# Reading a Nanobody Interface on the Flagella Cluster Protein, Edit by Edit

The target is the flagella cluster protein from Halobacteria, possibly one domain of it, and the binder is a nanobody of 119 residues. Both are numbered sequentially along the chains shown.

Target sequence: MDIDTEELRASLTPREENEAIKSYQNTVSVACPACGEPFDDLVVCKQNPTSLDLSKRLDLCVGVDDDKAYIFTHS

Starting design: EVQLVESGGGVVQPGGSLRLSCAASGSTVRNQVLAWYRQAPGKQRELVALIQRSGSLGSADSVKGRFTISRVNAKDTVYLQMNSLRPEDTALYYCYMWEKRGDYTGDYWGQGTLVTVSS

A model of the two together, with the target as the first chain:
Amino acid sequence: MDIDTEELRASLTPREENEAIKSYQNTVSVACPACGEPFDDLVVCKQNPTSLDLSKRLDLCVGVDDDKAYIFTHS
Amino acid sequence: EVQLVESGGGVVQPGGSLRLSCAASGSTVRNQVLAWYRQAPGKQRELVALIQRSGSLGSADSVKGRFTISRVNAKDTVYLQMNSLRPEDTALYYCYMWEKRGDYTGDYWGQGTLVTVSS
Repeated sequence: MDIDTEELRASLTPREENEAIKSYQNTVSVACPACGEPFDDLVVCKQNPTSLDLSKRLDLCVGVDDDKAYIFTHS
Repeated sequence: EVQLVESGGGVVQPGGSLRLSCAASGSTVRNQVLAWYRQAPGKQRELVALIQRSGSLGSADSVKGRFTISRVNAKDTVYLQMNSLRPEDTALYYCYMWEKRGDYTGDYWGQGTLVTVSS
């Protein structure tokens, strides 16, 4: 899966950033590059390894670009 | 230098319509990410509508069916057609462009045009 990650980030709304992650909300129904369905959030993992705390059950699509994990959440 | 200049804001009654324009100079709007954002007093700036480089359109749920983003490449101009306006649409509206040319990337913001929806 090839992702134009710069354009993807430009199409999303930044939310949180800390040392481990940068997250973005999809407020405009951009299609997930993995499955083609709109996703809810993108989490970019800034550390290797990265631990994520999910508060609810989510389906995930995962890609890797430039040695970073890109996690697309679907409800 | 790239500049974005918005126009078309004003005062309008609920249920009314406005068309915002954003003229780009120093670059082209063809094949770029184009968007309109808005910011109401005391709130965070929010993405309202966009055109991806592929031409795919997106809009926020709060404006879906009411607002339409478009562009005219020959004029290097981006538009936001706003119909069925509500008081909660009152905000400063910003034009945004993210451009990619080869390895160069950049993002640009207009100064904003004020839309007030009030009876």

No laboratory measurements stand behind what follows: the structures and the binding outcomes alike are computational predictions.

## CDR2 and CDR3

Trial 1 edits two CDR2 residues of the starting design, Leu50Trp and Ser54Leu. Together, the changes seem to hurt predicted binding badly, so the starting design remains the working design. Before the edits, the binder's Leu50 packs against the target's Ser11 and Val28, while Ser54 only grazes Glu7. The variant's modelled pose is too uncertain to show what replaces those contacts. One plausible reason is size: Trp is much bulkier than Leu and may not fit the space Leu50 fills. The two edits came together, so neither can be blamed alone.

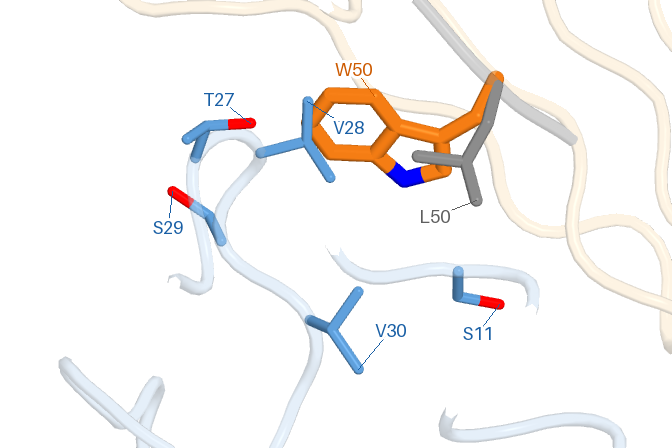
The edit Leu50Trp, laid onto the earlier design's pose, with the old side chain in gray, the new one in orange and the target's Ser11, Thr27, Val28, Ser29 and Val30 in blue. Throughout, dashed lines are the polar contacts of just the one model drawn; the text follows the consensus of the predictions, so the two can differ.

Trial 2 moves to the charged residues, with Arg53Phe in CDR2 and Lys100Leu in CDR3. In this variant, the interaction with the target is predicted to be greatly weakened, and the edits are dropped. In the working design, Arg53 forms salt bridges with the target's Asp4 and Glu7, and its backbone hydrogen-bonds to Glu7. Lys100 forms salt bridges with Asp4 and Glu6. Phe and Leu carry no charge, so both would leave acidic target residues without their partners. That probably accounts for much of the loss, although the variant's own pose is not reliable enough to confirm it.

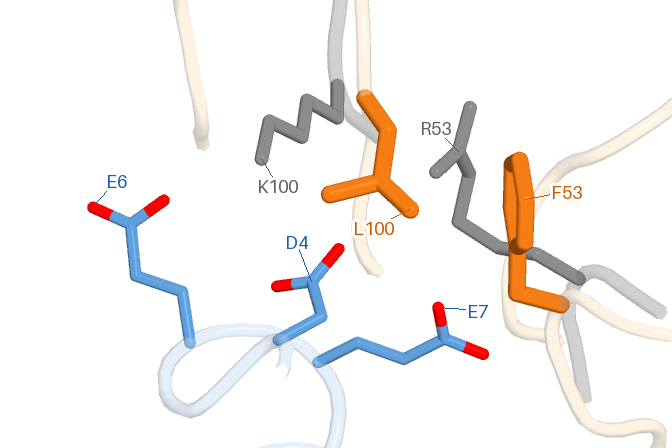
The edits Arg53Phe and Lys100Leu, laid onto the earlier design's pose, near the target's Asp4, Glu6 and Glu7.

## CDR1 position 33 and its surroundings

Consider Val33Arg in CDR1, made with Ser59Glu in CDR2 and Thr105Lys in CDR3, a set that tends to worsen predicted binding by a wide margin. The working design stays as it was in this third trial. Val33 packs against the target's Glu7, Ser59 lies lightly against Thr27 and Val28, and Thr105 makes slight contact with Glu6. Two of the new side chains bring positive charge close to acidic residues, which might look attractive on paper. A likely difficulty is that a long, charged Arg replaces a compact, nonpolar Val, but with three edits and no dependable pose, the cause stays open.

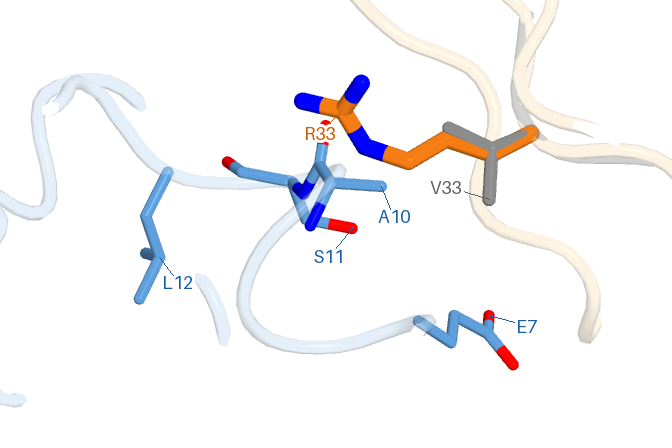
The edit Val33Arg, laid onto the earlier design's pose, near the target's Glu7, Ala10, Ser11 and Leu12.

Trial 4 returns to two of those positions with gentler replacements, Val33Leu and Thr105Ser. The paired change is predicted to help binding, and both edits are carried forward. Leu33 still packs against the target's Glu7 and now also covers Ala10 and Ser11. Elsewhere, the side chain of Gln52 gains a hydrogen bond to Ser11, while Arg53 loses its salt bridge with Glu7. Position 105 still makes only slight contact with Glu6. The larger nonpolar side chain at position 33 probably contributes by covering more of the target, though Thr105Ser may also play a part.

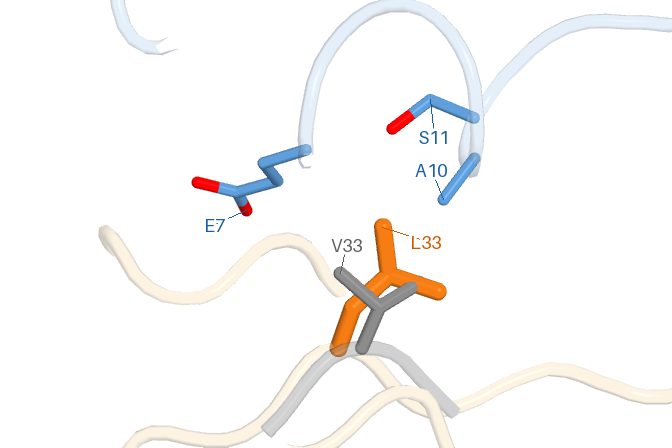
The edit Val33Leu beside the target's Glu7, Ala10 and Ser11.

## The CDR2 edge at position 58

Trial 5 makes Gly58Ala in CDR2 and Tyr104Ile in CDR3. These changes seem to help, according to the prediction, and both join the working design. Gly58 has no side chain and hardly meets the target's Val28; Ala58 packs against it, and its added methyl group is a sensible match for a nonpolar neighbor. Position 104 has no lasting target contact before or after. In the framework, the Tyr37 side chain gains a hydrogen bond to the backbone of Leu12 and packs against Thr13, and Gln44 packs against Arg15.

There are costs too. Leu50 no longer packs against Val28, Ser59 loses a backbone-to-backbone hydrogen bond with Val28, and Arg53 loses its salt bridge with Asp4. The balance is still predicted to be favorable.

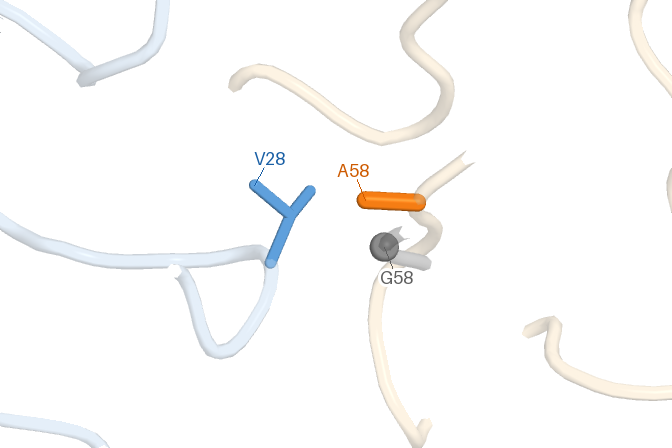
The edit Gly58Ala beside the target's Val28.

## Positions 53 and 100

Trial 6 combines Arg53Leu and Ser54Thr in CDR2 with Tyr96Lys in CDR3. In this variant, the interaction with the target is predicted to be weakened, and the working design is kept. Arg53 currently has no salt bridge, but it packs against the target's Glu7 and hydrogen-bonds to it through its backbone. Leu53 keeps the packing and loses the hydrogen bond. Thr54 loses the light touch on Glu7 that Ser54 had.

Two contacts are gained: the Lys96 side chain hydrogen-bonds to the backbone of Ala10, and Ser105 hydrogen-bonds to Glu6. Against them, Leu33 stops packing against Ser11, and Gln52 loses its hydrogen bond there. Replacing a positive residue with a nonpolar one beside Glu7 is a probable part of the problem.

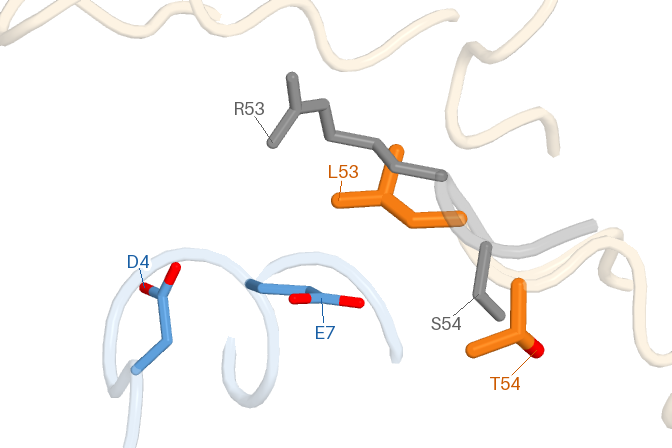
The edits Arg53Leu and Ser54Thr near the target's Asp4 and Glu7.

Consider Ser54Leu with Lys100Leu, the pair in trial 7, which tends to worsen predicted binding severely. The working design does not change. Lys100 holds salt bridges with the target's Asp4 and Glu6, whereas Ser54 merely brushes Glu7. An uncharged Leu cannot form the salt bridges Lys100 supplies, which offers a reasonable explanation for the drop. The modelled pose is again too doubtful to read new contacts from, and Ser54Leu may add to the damage.

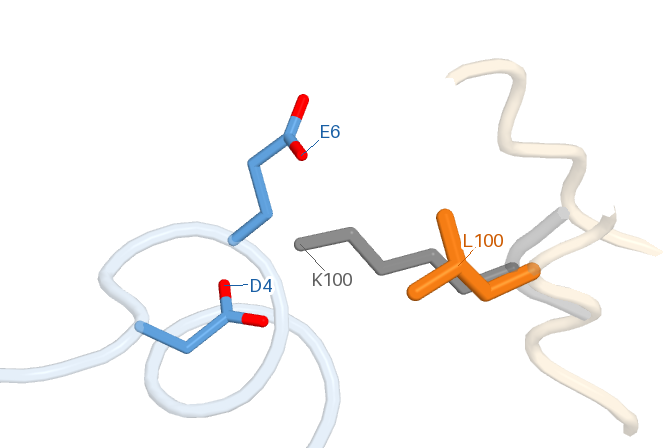
The edit Lys100Leu, laid onto the earlier design's pose, near the target's Asp4 and Glu6.

## Position 33 and the middle of CDR2

Trial 8 pairs Leu33Ser in CDR1 with Tyr96Phe in CDR3. The combined change is predicted to hurt binding a great deal, so neither edit is kept. In the working design, Leu33 packs against the target's Ala10 and Ser11; Ser33 only skims Glu7. Phe96 does pack against Ala10, where Tyr96 had touched it lightly. Yet Tyr37 no longer packs against Thr13, and Lys100 loses its salt bridges with both Asp4 and Glu6. Ser is small and polar, so it probably cannot replace the nonpolar cover that Leu33 provides.

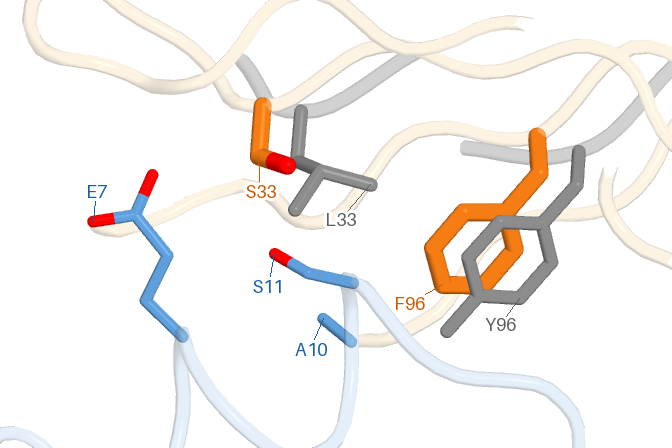
The edits Leu33Ser and Tyr96Phe near the target's Glu7, Ala10 and Ser11.

Trial 9 changes two CDR2 neighbors, Gln52Tyr and Arg53His. The changes seem to hurt predicted binding heavily, and the working design stands. The Gln52 side chain hydrogen-bonds to the target's Ser11, while Arg53 packs against Glu7 and hydrogen-bonds to it through its backbone. No trustworthy pose shows what Tyr52 and His53 do instead. His is shorter than Arg and mostly uncharged at neutral pH, so it may be a poor stand-in beside an acidic residue. The part played by Tyr52 cannot be separated out.

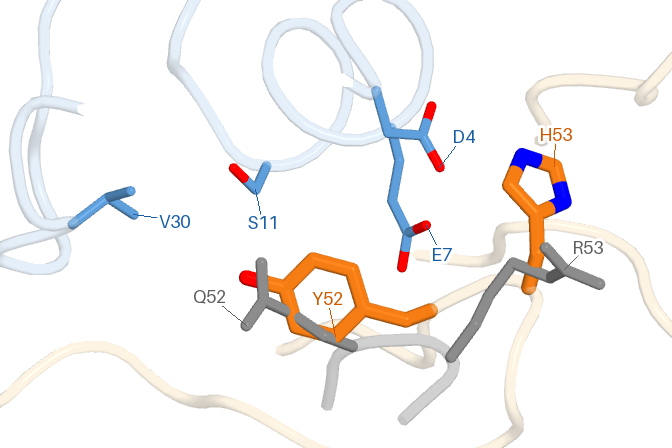
The edits Gln52Tyr and Arg53His near the target's Asp4, Glu7, Ser11 and Val30.

Trial 10 tests Leu50Val and Ser59Thr in CDR2 along with Tyr96Phe in CDR3. In this variant, the interaction with the target is predicted to be much weakened, and all three edits are set aside. Leu50 packs against the target's Ser11, but Val50 scarcely reaches it, as might be expected of a shorter side chain. Thr59 and Phe96 keep the same light contacts, with Val28 and Ala10 respectively. Other losses appear around them: Leu33 no longer packs against Ser11, Tyr37 no longer packs against Thr13, and Lys100 loses its salt bridge with Glu6.

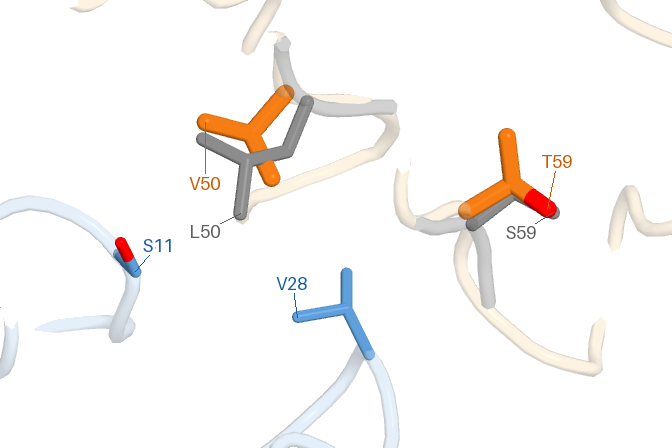
The edits Leu50Val and Ser59Thr near the target's Ser11 and Val28.

## Positions 53, 54 and 105

Consider Arg53Tyr, Ser54Thr and Ser105Thr, the set in trial 11, which tends to worsen predicted binding by a large amount. The working design carries on unchanged. Arg53 again has its packing and backbone hydrogen bond with the target's Glu7 at stake, while Ser54 and Ser105 lie lightly against Glu7 and Glu6. Tyr is large enough to cover a surface but lacks Arg's positive charge, a likely weakness next to Glu7. Without a reliable pose, the three edits cannot be told apart.

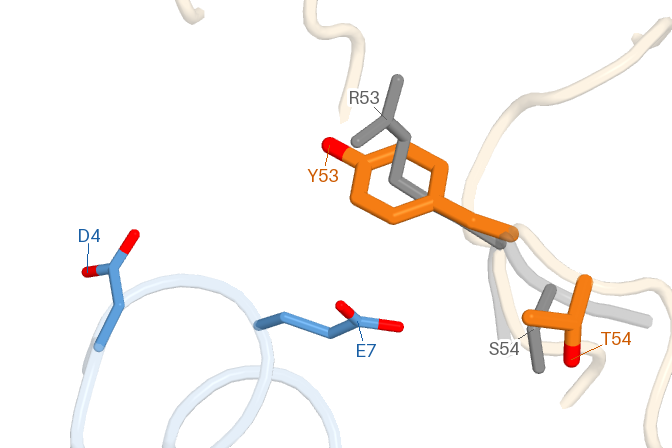
The edits Arg53Tyr and Ser54Thr near the target's Asp4 and Glu7.

Trial 12 edits the same three positions, now as Arg53Asn, Ser54Pro and Ser105Gly. The change is predicted to hurt binding strongly, and none of it is retained. Asn53 is polar, but it is shorter than Arg and uncharged, so polarity alone may not be enough opposite Glu7. Pro54 also stiffens the chain and Gly105 loosens it, and either could matter. The uncertain model does not show which edit does the harm.

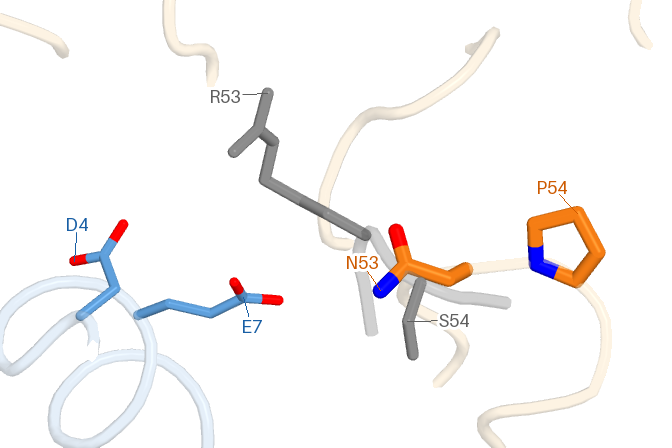
The edits Arg53Asn and Ser54Pro, laid onto the earlier design's pose, near the target's Asp4 and Glu7.

## Residues beside the contact surface

Trial 13 makes Arg30Ser and Gln32Ala in CDR1 and Ser56Thr in CDR2. These changes seem to help, by prediction, and all three enter the working design. None of the edited residues has a steady target contact, before or after. The visible gains are elsewhere: Arg53 regains salt bridges with the target's Asp4 and Glu7, and the Ser105 side chain hydrogen-bonds to Glu6. Those contacts suit the acidic residues, but how the edits bring them about is not evident from the model.

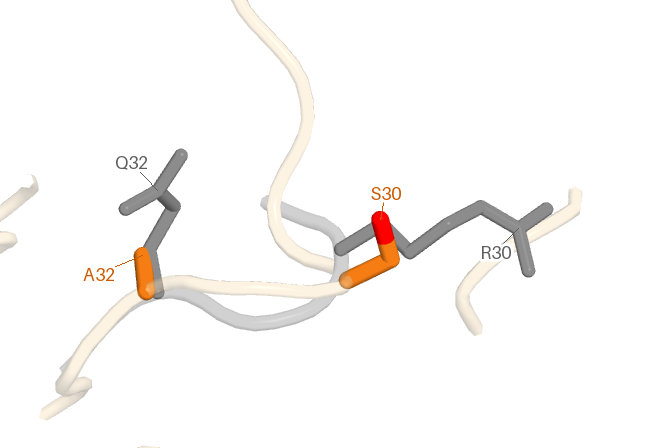
The edits Arg30Ser and Gln32Ala, with no target residue close enough to be drawn.

Trial 14 takes up Ser59Ala in CDR2 and Tyr96Asn in CDR3. In this variant, the interaction with the target is predicted to be weakened, so the working design is left alone. Ala59 keeps the same slight contact with the target's Val28 that Ser59 had. Asn96 loses the light touch on Ala10, perhaps because it is smaller than Tyr. These are modest differences, and they do not fully explain the decline.

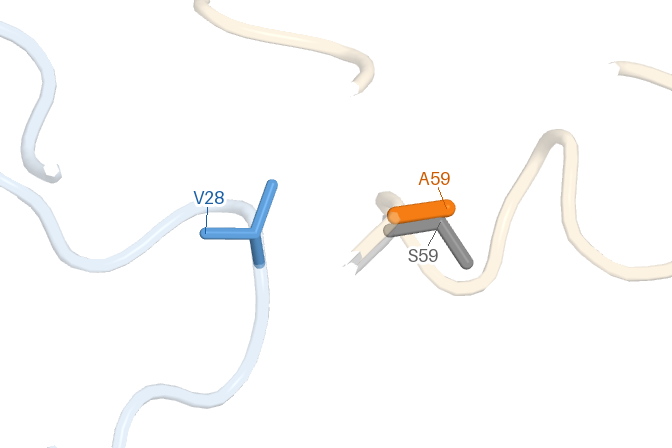
The edit Ser59Ala near the target's Val28.

## Position 58, position 105 and position 33

Consider Ala58Leu with Ser105Gly, the pair in trial 15, which tends to leave predicted binding about where it was. With no clear gain, the working design keeps Ala58 and Ser105. Leu58 packs against the target's Val28 and extends to Val30, and Leu50 packs against Val28 once more. Gly105, having no side chain to offer, loses the hydrogen bond to Glu6 and retains only a slight contact. Added nonpolar cover and a lost polar contact may roughly cancel, though the pair does not prove it.

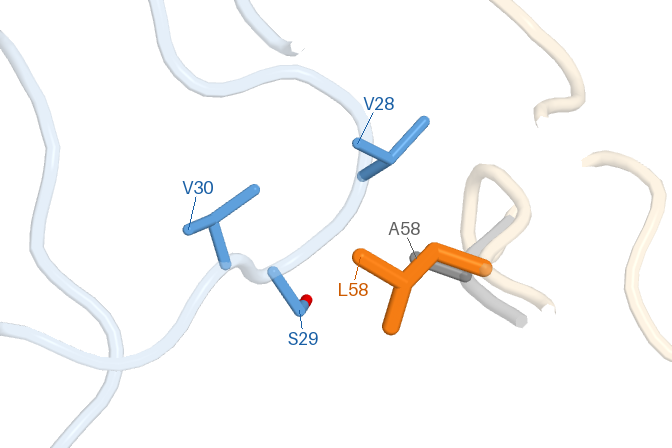
The edit Ala58Leu near the target's Val28, Ser29 and Val30.

Trial 16 puts larger aromatic side chains in two places, with Leu33Phe in CDR1 and Tyr96Trp in CDR3. The change is predicted to hurt binding severely, and the working design is retained. Phe33 packs against the same target residues as Leu33, namely Glu7, Ala10 and Ser11, and Trp96 touches Ala10 as lightly as Tyr96 did. The losses are in the framework: Tyr37 gives up its hydrogen bond to the backbone of Leu12, Gln44 stops packing against Arg15, and the Arg45 backbone loses its hydrogen bond to Arg15. The added bulk may disturb this neighboring region, while bringing no new contact at either edited position.

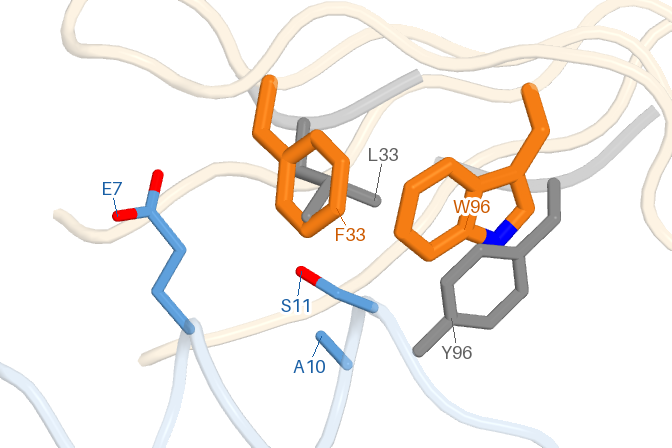
The edits Leu33Phe and Tyr96Trp near the target's Glu7, Ala10 and Ser11.

## The whole interface

The best design overall is the working design formed in trial 13. It carries Val33Leu, Thr105Ser, Gly58Ala, Tyr104Ile, Arg30Ser, Gln32Ala and Ser56Thr, and its binding is predicted to be far better than that of the starting design.

Final design: EVQLVESGGGVVQPGGSLRLSCAASGSTVSNALLAWYRQAPGKQRELVALIQRSGTLASADSVKGRFTISRVNAKDTVYLQMNSLRPEDTALYYCYMWEKRGDISGDYWGQGTLVTVSS

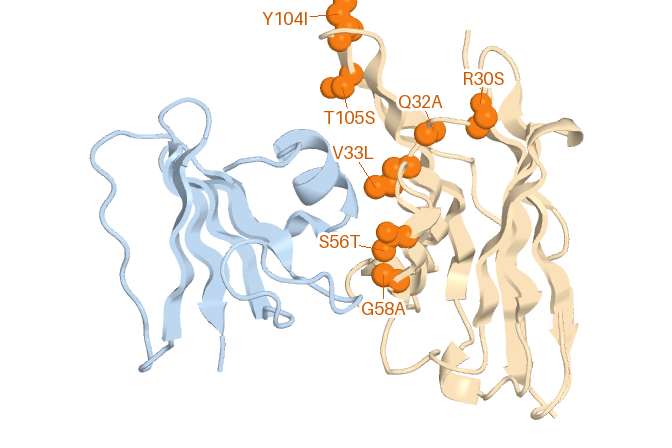
The whole final complex, with the target in pale blue, the binder in pale orange and the side chains that differ from the start shown as orange spheres.

## What this target wants from a binder

The predictions favor positive charge opposite the target's Asp4, Glu6 and Glu7. Arg53 and Lys100 supply it in the best design. Phe, Leu, His, Tyr and Asn at position 53 all appear in weaker variants, as does Leu at position 100 both times it is tried. Every one of those edits had company, so the pattern is suggestive rather than isolated.

Beside the acidic patch, the predictions favor nonpolar side chains of moderate size. Leu33 covers Glu7, Ala10 and Ser11, while Val, Ser, Arg and Phe all appear there in less favorable designs. Leu50 is best left alone, since variants with Trp or Val fare much worse. At position 58, Ala accompanies a gain over Gly, and Leu looks tolerable but brings no clear benefit. Trp98, never edited, packs against Glu6, Glu7 and Ala10 and is sensibly kept.

Small polar contacts complete the picture. Gln52 hydrogen-bonds to Ser11, and Ser105 can reach Glu6, though losing that second bond alongside Ala58Leu costs little overall. The framework matters as well: Tyr37, Gln44, Arg45 and Leu47 meet the stretch from Ser11 to Arg15, and Leu47 also meets Thr27 and Val28.

What the predictions advise against is removing charge at positions 53 and 100, or putting a very small, charged or aromatic side chain at position 33. Edits at positions 54, 59 and 96 appear only in sets that fail to improve the design, so they offer little encouragement, but their separate effects remain unknown. Finally, Arg30Ser, Gln32Ala and Ser56Thr show that residues without target contacts can still accompany a predicted gain, even when the model does not reveal why.